Q: A phenylalanine closes the chain of this target, a glutathione transferase from Sciaridae. How does the starting minibinder meet it and its surroundings?

Target: MTMAPKITLYYMPVSPASRSVVLVAKTLNIQLDLREIDISRGEHMTPEFLKLNPQHTLPALDDNGTVIIDSHAINAYLCDKFAPNHSLYPKDLVKRAQINSRLHFDTTLYARIRYLYEPIYEGSSKMPANNITLVTKCWDILEAFLANGNFLCGNELTLADFACICNFYAINSFAPVDRRNHAKLIRWIQRMGEIPHFYKVVDLEESKAHQRYIRYLMETNSTF

Starting binder: DEAERQAREYARKNKLDDSQYRRVLEAFRRAHAVIRRRAEASGAEAELQRMKIEFFDGKVVLHLALRTGGEERKYNFLFSDN

In silico complex, binder last:
């Protein structure tokens, strides 16, 4: 029996924030004890989980009693603790500031995705066109970030790329990229797909199924 | 229990097989649990307004509309293979 370190990730498989953590961990060869939390069964609100994370949010990392929440903070923690010299999150002051800036942009992108999905889960049958436009404006911004490099912060893969690609696949059928206006973004999406183990973590069929489920809810909510 | 009685009645009426019955039983149990949890969280009685069970992509979907303290809230739950 090995006394493997207990680094536990409480997560939802379809959550883009959760996927970004799993993807970073696999890229860094960090073994995580994956614990799926079923929000529909209220598992994020049990007394046991609330002791761990009073905010009851996912993903949540537990590193032997040290609890980190927010996927961006989790990924920074994993890089700094287990791979401090890795180019995903370098120590260079300027590069690190750029990555952090892109991660704050990703928070805005995620919030806009939530504005689209949360009303549907609460009975709405429609996604307002203005809210979809807020997401496609994020595609315009990602396109601009790619003006001078193959990735969001230059020519090397960073935490920013993992965060944004997971959010892209969470919403892409509702807010598609435009071949004419998003040529660099499309090439970046293709490059991200070439990363080892990418599609084991970012399960495109699961993403499509979730988006089909959202379309189903929109239809059935119109008559409920 | 009440959820099991409701699930058997639903299964008979809709001619469900055993696998479908088990998923629907879980949905009725979830409905009872959600109602109870809402009453506890609000300190007021949670009243079931509407409930619908559907099958989507081979899975059971439970829709609930509950009224608590004059406010109606809607929920949906997807029951995948256990």
């Amino acid at each position: 029996m090995t006394m493997a370190p207990k680094i536990t990730l409480y997560y939802m498989p379809v959550s883009p924030a959760s996927r970004s953590v799993v993807l970073v961990a696999k890229t860094l060869n960090i073994q995580l004890d994956l614990r799926e939390i079923d929000i529909s069964r209220g598992e994020h609100m049990t007394p046991e989980f609330l002791k761990l994370n009073p905010q009851h949010t996912l993903p949540a990392l537990d590193d032997n009693g040290t609890v980190i929440i927010d996927s961006h903070a989790i990924n920074a923690y994993l890089c700094d603790k287990f791979a401090p010299n890795h180019s995903l999150y370098p120590k260079d002051l300027v590069k690190r500031a750029q990555i952090n800036s892109r991660l704050h942009f990703d928070t805005t992108l995620y919030a806009r995705i939530r504005y689209l999905y949360e009303p549907i889960y609460e009975g709405s049958s429609k996604m307002p066109a203005n809210n979809i436009t807020l997401v496609t404006k994020c595609w315009d911004i990602l396109e601009a970030f790619l003006a001078n490099g193959n990735f969001l912060c230059g020519n090397e893969l960073t935490l920013a790329d993992f965060a944004c690609i997971c959010n892209f696949y969470a919403i892409n059928s509702f807010a598609p990229v435009d071949r004419r206006n998003h040529a660099k973004l499309i090439r970046w999406i293709q490059r991200m797909g070439e990363i080892p183990h990418f599609y084991k973590v970012v399960d495109l069929e699961e993403s499509k199924a979730h988006q089909r489920y959202i379309r189903y809810l929109m239809e059935t909510n119109s008559t409920f | 229990d009440e959820a099991e009685r409701q699930a058997r009645e639903y299964a008979r009426k809709n001619k469900l097989d055993d696998s479908q019955y088990r998923r629907v039983l879980e949905a009725f149990r979830r409905a009872h649990a959600v109602i109870r949890r809402r009453a506890e969280a609000s300190g007021a009685e949670a009243e079931l307004q509407r409930m619908k069970i559907e099958f989507f992509d081979g899975k059971v979907v439970l829709h609930l509309a509950l009224r608590t303290g004059g406010e109606e809230r809607k929920y949906n739950f997807l029951f995948s293979d256990n």

A: That residue, Phe224, follows a target helix bearing Arg212, Tyr213, Tyr216, Thr220 and Asn221. The binder lays three strands against this stretch, while its second helix meets the target loop at Ser40 and Arg41. All structures and outcomes here are computed, with nothing measured in a lab.

Q: Does the binder attach better after L64I/F77S?

A: No, it is predicted to attach less well. On the third strand, Phe77 rests against target Ser40, and the small serine gives that up. Position 64 only grazes the target either way, so the lost ring is the likelier cause, though neither substitution is isolated.

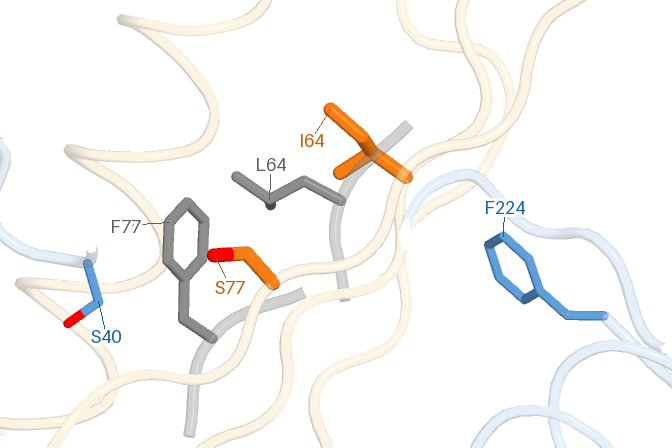
L64I/F77S near target Ser40 and Phe224, with old side chains gray, new ones orange and target residues blue. Each close-up shows one of several predicted models, with close polar atoms joined by dashes; the text goes by what most predictions agree on, which may be fewer bonds.

Q: Is Y75F bad news for binding?

A: Neither good nor bad, by prediction. Either ring on the third strand just brushes target Tyr121, so the hydroxyl seems dispensable. The starting design remains the template, the best so far on which each step builds.

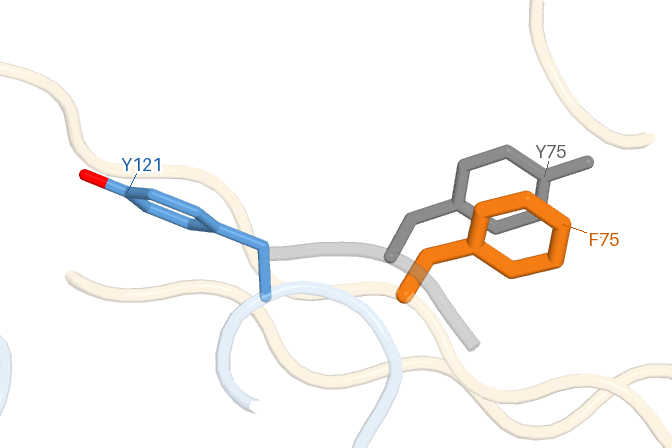
Y75F beside target Tyr121.

Q: Does binding survive A33M/S80K intact?

A: Yes, and predicted binding improves, so both enter the template. Helix position 33 has no lasting target contact before or after, and loop residue Lys80 hardly reaches target Arg41. Binder His63 gains packing against target Tyr216, but hydrogen bonds to target Thr220 disappear, so the contacts give no clear explanation.

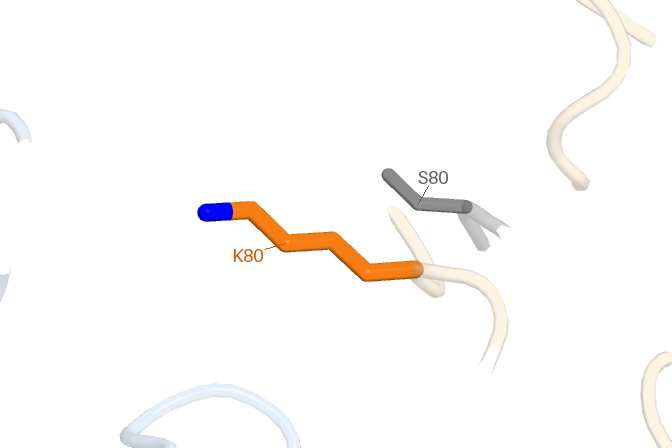
S80K, with no target residue close enough to draw.

Q: Should D57E be considered a downgrade?

A: No, a predicted upgrade, and it is kept. In a binder loop, Asp57 only skims target Arg212, whereas Glu57 forms a salt bridge with it. The extra methylene probably brings the charge within reach.

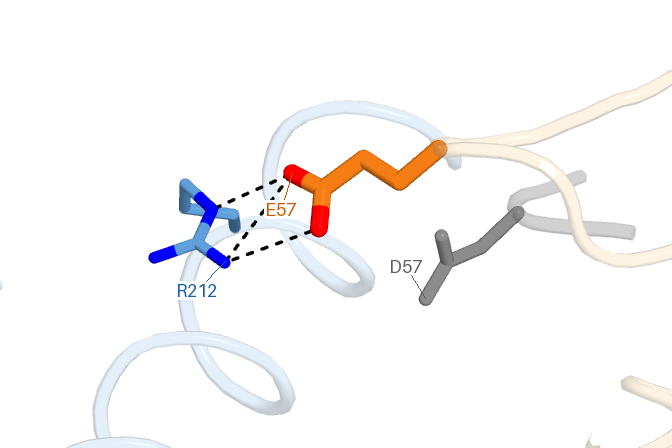
D57E beside target Arg212.

Q: What does K52Y/E57W/K74F do to the interaction?

A: It loosens the predicted interaction drastically, leaving no reliable pose. Aromatics replace the salt bridge to target Arg212 and two strand lysines lying against target Phe224. Lost charge or added bulk could be responsible.

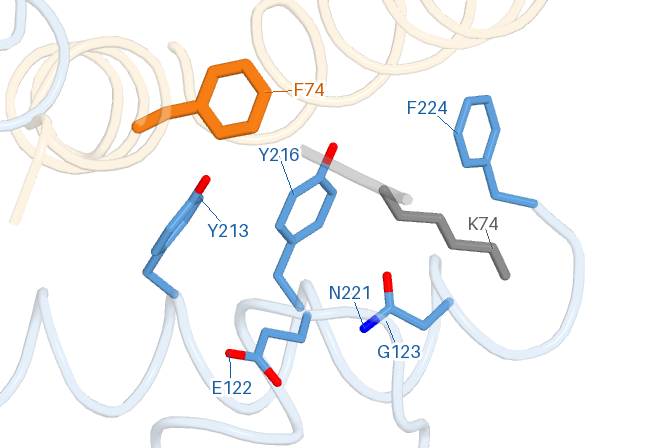
K74F overlaid on the template's pose, among target Glu122, Gly123, Tyr213, Tyr216, Asn221 and Phe224.

Q: Does R50K make the binder attach better?

A: No, modelled attachment is about as before, and Arg50 stays. Lysine on the first strand still leans on target Phe224 but loses arginine's hydrogen bond to its backbone, suggesting that bond matters little.

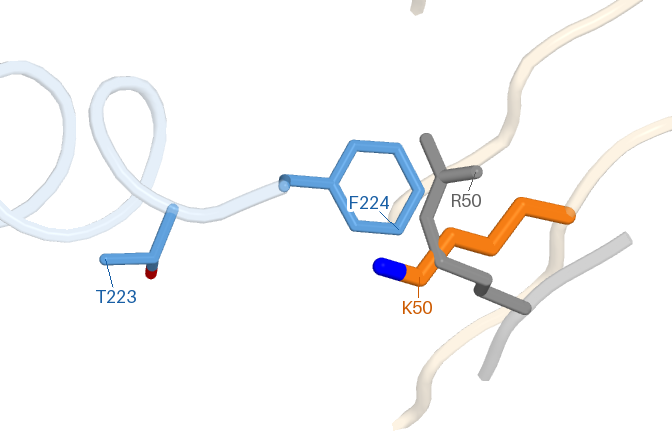
R50K beside target Thr223 and Phe224.

Q: Is E57L/K74V/F77E bad news?

A: Yes, very bad news in the prediction, which cannot place the binder with confidence. Leucine cannot bridge to target Arg212, valine shortens the side chain beside target Gly123 and Phe224, and glutamate puts a charge where a ring meets target Ser40. Any of these may contribute.

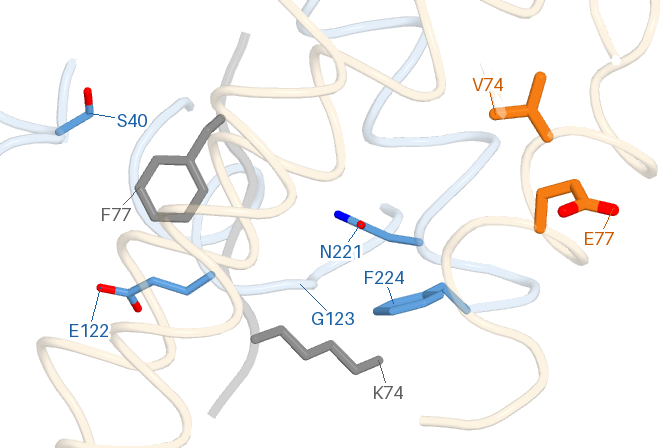
K74V/F77E overlaid on the template's pose, with target Ser40, Glu122, Gly123, Asn221 and Phe224.

Q: Does binding come through E9A/H63Q intact?

A: No, it is predicted to weaken. Position 9, in the first helix, lies off the interface. On the second strand, His63 hydrogen-bonds to target Tyr216 and nestles against Tyr216, Thr220 and Phe224. Gln63 keeps only the Phe224 packing and bonds to target Asn221 instead.

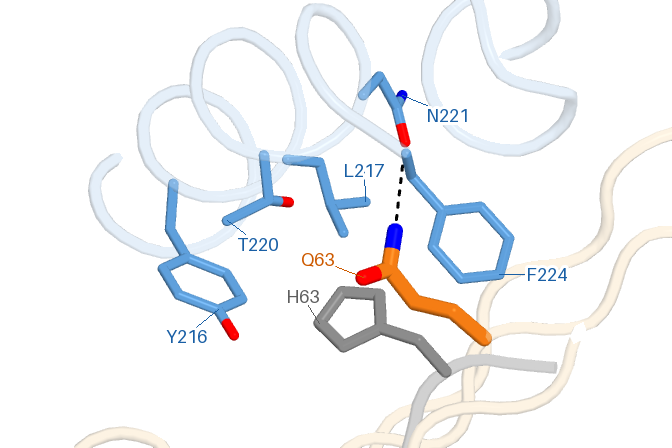
H63Q among target Tyr216, Leu217, Thr220, Asn221 and Phe224.

Q: Is R30M/E54D a downgrade from the template?

A: No, a computed upgrade, and both carry forward. Helix residue Arg30 hydrogen-bonds to target Ser40 but holds its positive charge near target Arg41. Neutral methionine touches both lightly and plausibly relieves repulsion. On the first strand, Asp54 preserves glutamate's contacts with target Tyr216. Neither substitution can be credited alone.

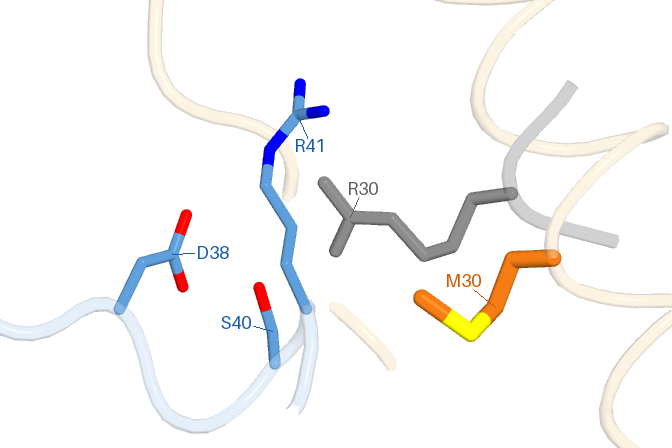
R30M near target Asp38, Ser40 and Arg41.

Q: Say what H63Q/Y75F/F79I does to the interaction.

A: It loosens the modelled interaction. Gln63 again trades target Tyr216 for Asn221, while third-strand positions 75 and 79 have little or no target contact before or after.

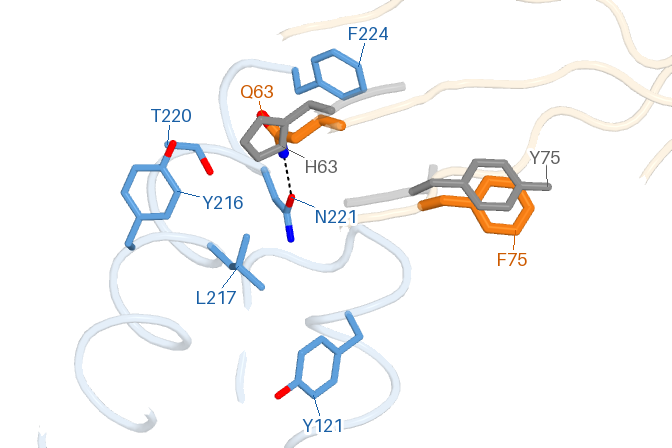
H63Q/Y75F with target Tyr121, Tyr216, Asn221 and Phe224.

Q: With just H63Q/Y75F, does the binder attach better than the template?

A: No, it is expected to attach less well. The retained Phe79 now meets target Ser40, yet Gln63 still lacks histidine's hold on target Tyr216, so the decline does not require F79I.

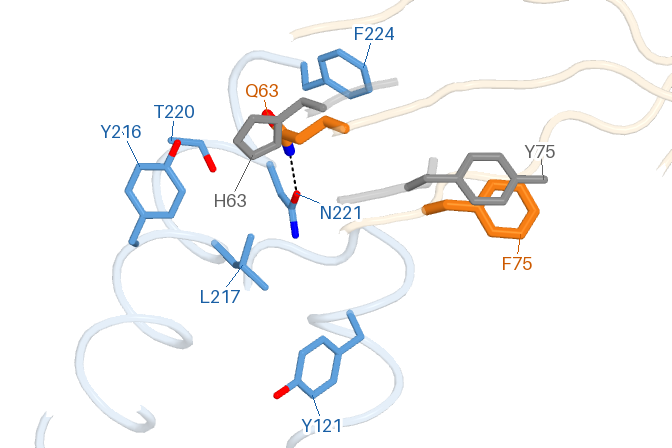
H63Q/Y75F near target Tyr121, Tyr216, Thr220 and Asn221.

Q: Is H63Q alone bad news?

A: Yes, for predicted binding it is, and this isolates the substitution. As in every Gln63 variant, position 63 lets go of target Tyr216 and Thr220, and binder Asn76 loses its hydrogen bond to target Tyr213. Glutamine's bond to target Asn221 apparently cannot compensate.

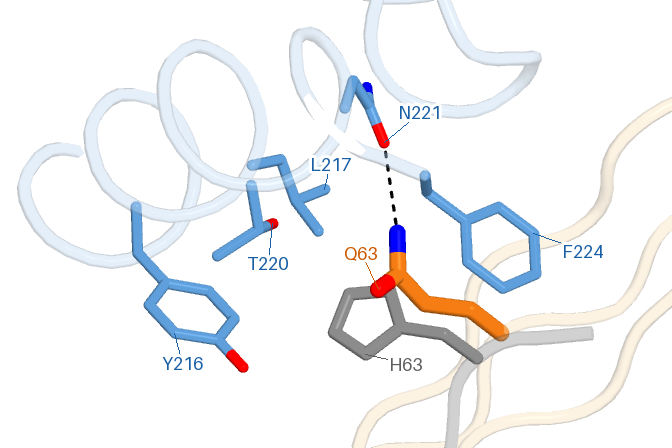
H63Q beside target Tyr216, Thr220, Asn221 and Phe224.

Q: Does binding survive K52I/F56Q?

A: No, predicted binding weakens sharply, and no trustworthy pose emerges. On the first strand, Phe56 lies against target Arg212, Tyr213 and Tyr216, a broad surface that polar glutamine probably covers poorly. Replacing Lys52 beside target Phe224 may add to the damage.

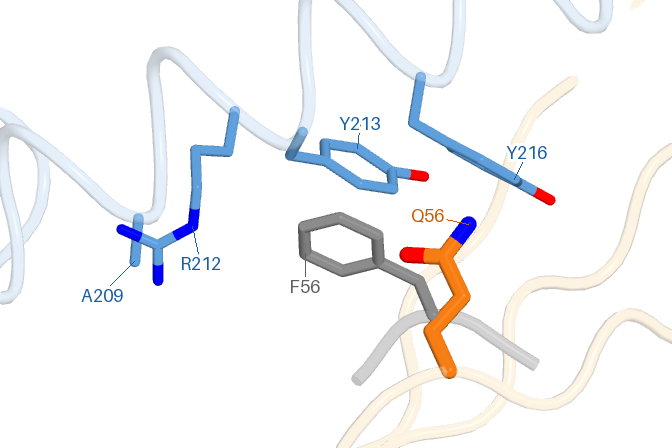
F56Q overlaid on the template's pose, with target Ala209, Arg212, Tyr213 and Tyr216.

Q: Does E26A/E47V/H63K count as a downgrade?

A: No, it is a predicted upgrade and becomes the template. Lys63 hydrogen-bonds to both Thr220 and Asn221 of the target and packs against Thr220 and Phe224. Its long, amine-tipped chain may suit this polar helix end, even without histidine's bond to target Tyr216. Helix residue Ala26 gives up a salt bridge to target Arg41, and strand position 47 stays off the interface. The gain belongs to the three together.

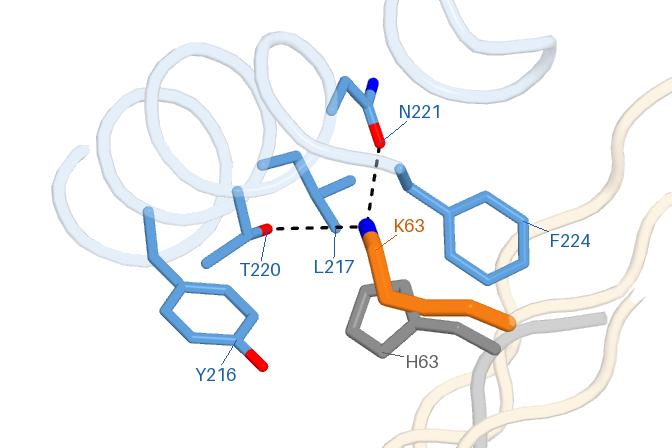
H63K among target Tyr216, Leu217, Thr220, Asn221 and Phe224.

Q: What does D54E/L78M do to the interaction?

A: Nothing notable; the predicted interaction holds, and the template is unchanged. Either acid at 54 hydrogen-bonds to target Tyr216, with glutamate adding some packing. On the third strand, methionine covers target Tyr213 as leucine does.

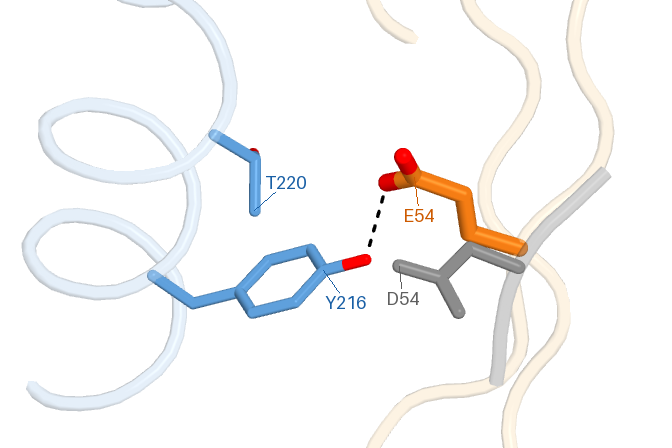
D54E beside target Tyr216 and Thr220.

Q: Is attachment better after F56A/K74R?

A: No, computed attachment is poorer. Ala56 still touches target Tyr216 but cannot span Arg212 and Tyr213. Arg74 keeps its contact with target Gly123 and adds Phe224, so the missing ring is the more plausible cause.

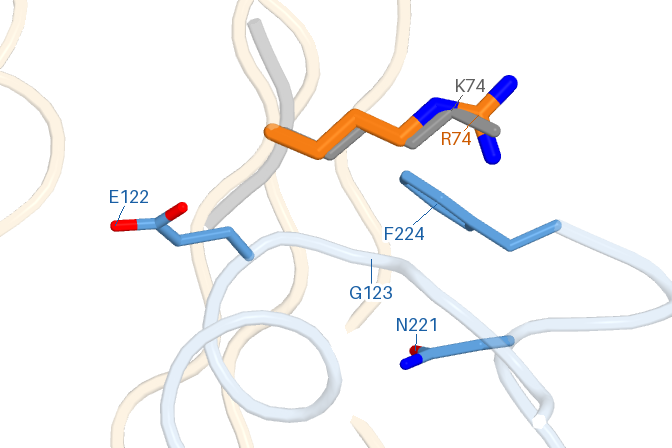
K74R near target Glu122, Gly123, Asn221 and Phe224.

Q: Is K63P bad news for the binder?

A: Yes, predicted binding falls steeply. Proline still touches target Phe224 but loses the hydrogen bonds to Thr220 and Asn221. Lacking a backbone amide hydrogen, it may also distort the binder's second strand.

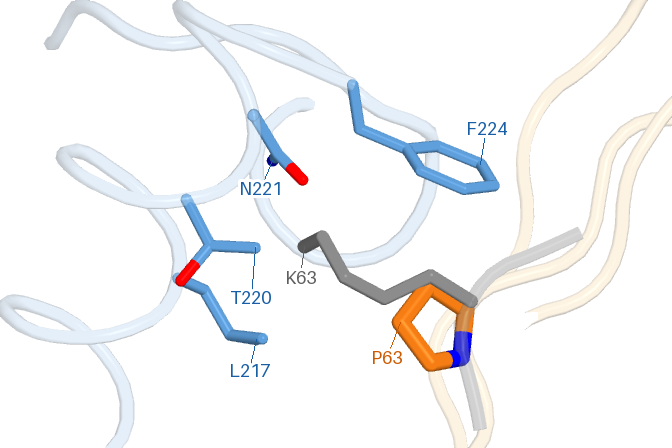
K63P near target Leu217, Thr220, Asn221 and Phe224.

Q: Does binding stay intact with M51L/F56Y/K63R?

A: No, it weakens greatly in the prediction, despite new hydrogen bonds. Tyr56 bonds to the backbone of target Tyr213 but leaves Arg212. Arg63 adds a bond to target Tyr216 and stops packing against Thr220, while binder Asp54 and Val61 lose their Tyr216 contacts. Strand position 51 remains marginal. The larger side chains may crowd this patch, though their effects cannot be separated.

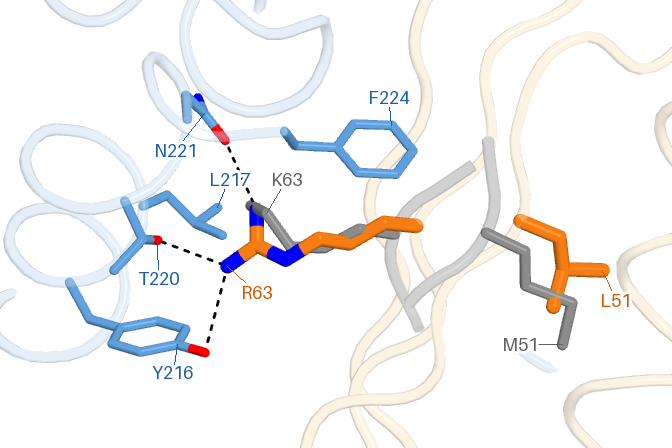
M51L/K63R with target Tyr216, Thr220, Asn221 and Phe224.

Q: Which design comes out best overall?

A: The template carrying E26A/R30M/A33M/E47V/E54D/D57E/H63K/S80K. It is predicted to bind far better than the start, with a confidently modelled interface.

Final binder: DEAERQAREYARKNKLDDSQYRRVLAAFRMAHMVIRRRAEASGAEAVLQRMKIDFFEGKVVLKLALRTGGEERKYNFLFKDN

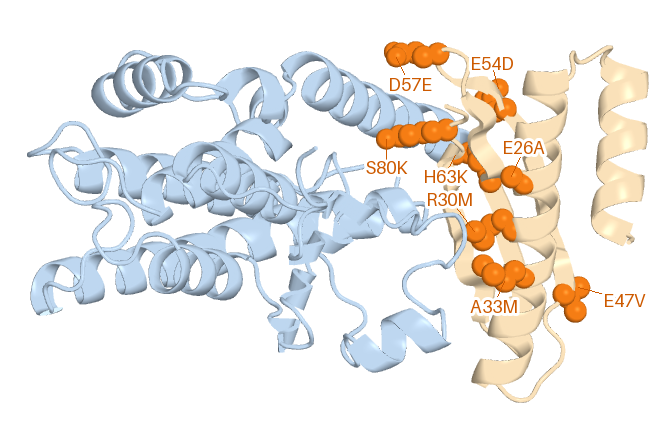
The final complex, with the target pale blue, the binder pale orange and side chains that differ from the start as orange spheres.

Q: What does this target want from a binder?

A: The predictions favor strands that cover the target's last helix. Binder Phe56 spans target Arg212, Tyr213 and Tyr216, Glu57 reaches Arg212 with an opposite charge, and Lys63 bonds to Thr220 and Asn221. Either acid serves at 54, and leucine or methionine at 78. Binder Arg50, Lys52 and Ala65 surround target Phe224, while Asn76 bonds to the backbone of target Tyr121. At the edges, the favored design has neutral Met30 beside target Arg41 and Lys80 paired with target Glu206.

The predictions disfavor glutamine or proline at 63 and, on evidence from combined substitutions only, replacing Phe56, Glu57 or Phe77. Extra hydrogen bonds are no assurance of a gain when existing packing is lost.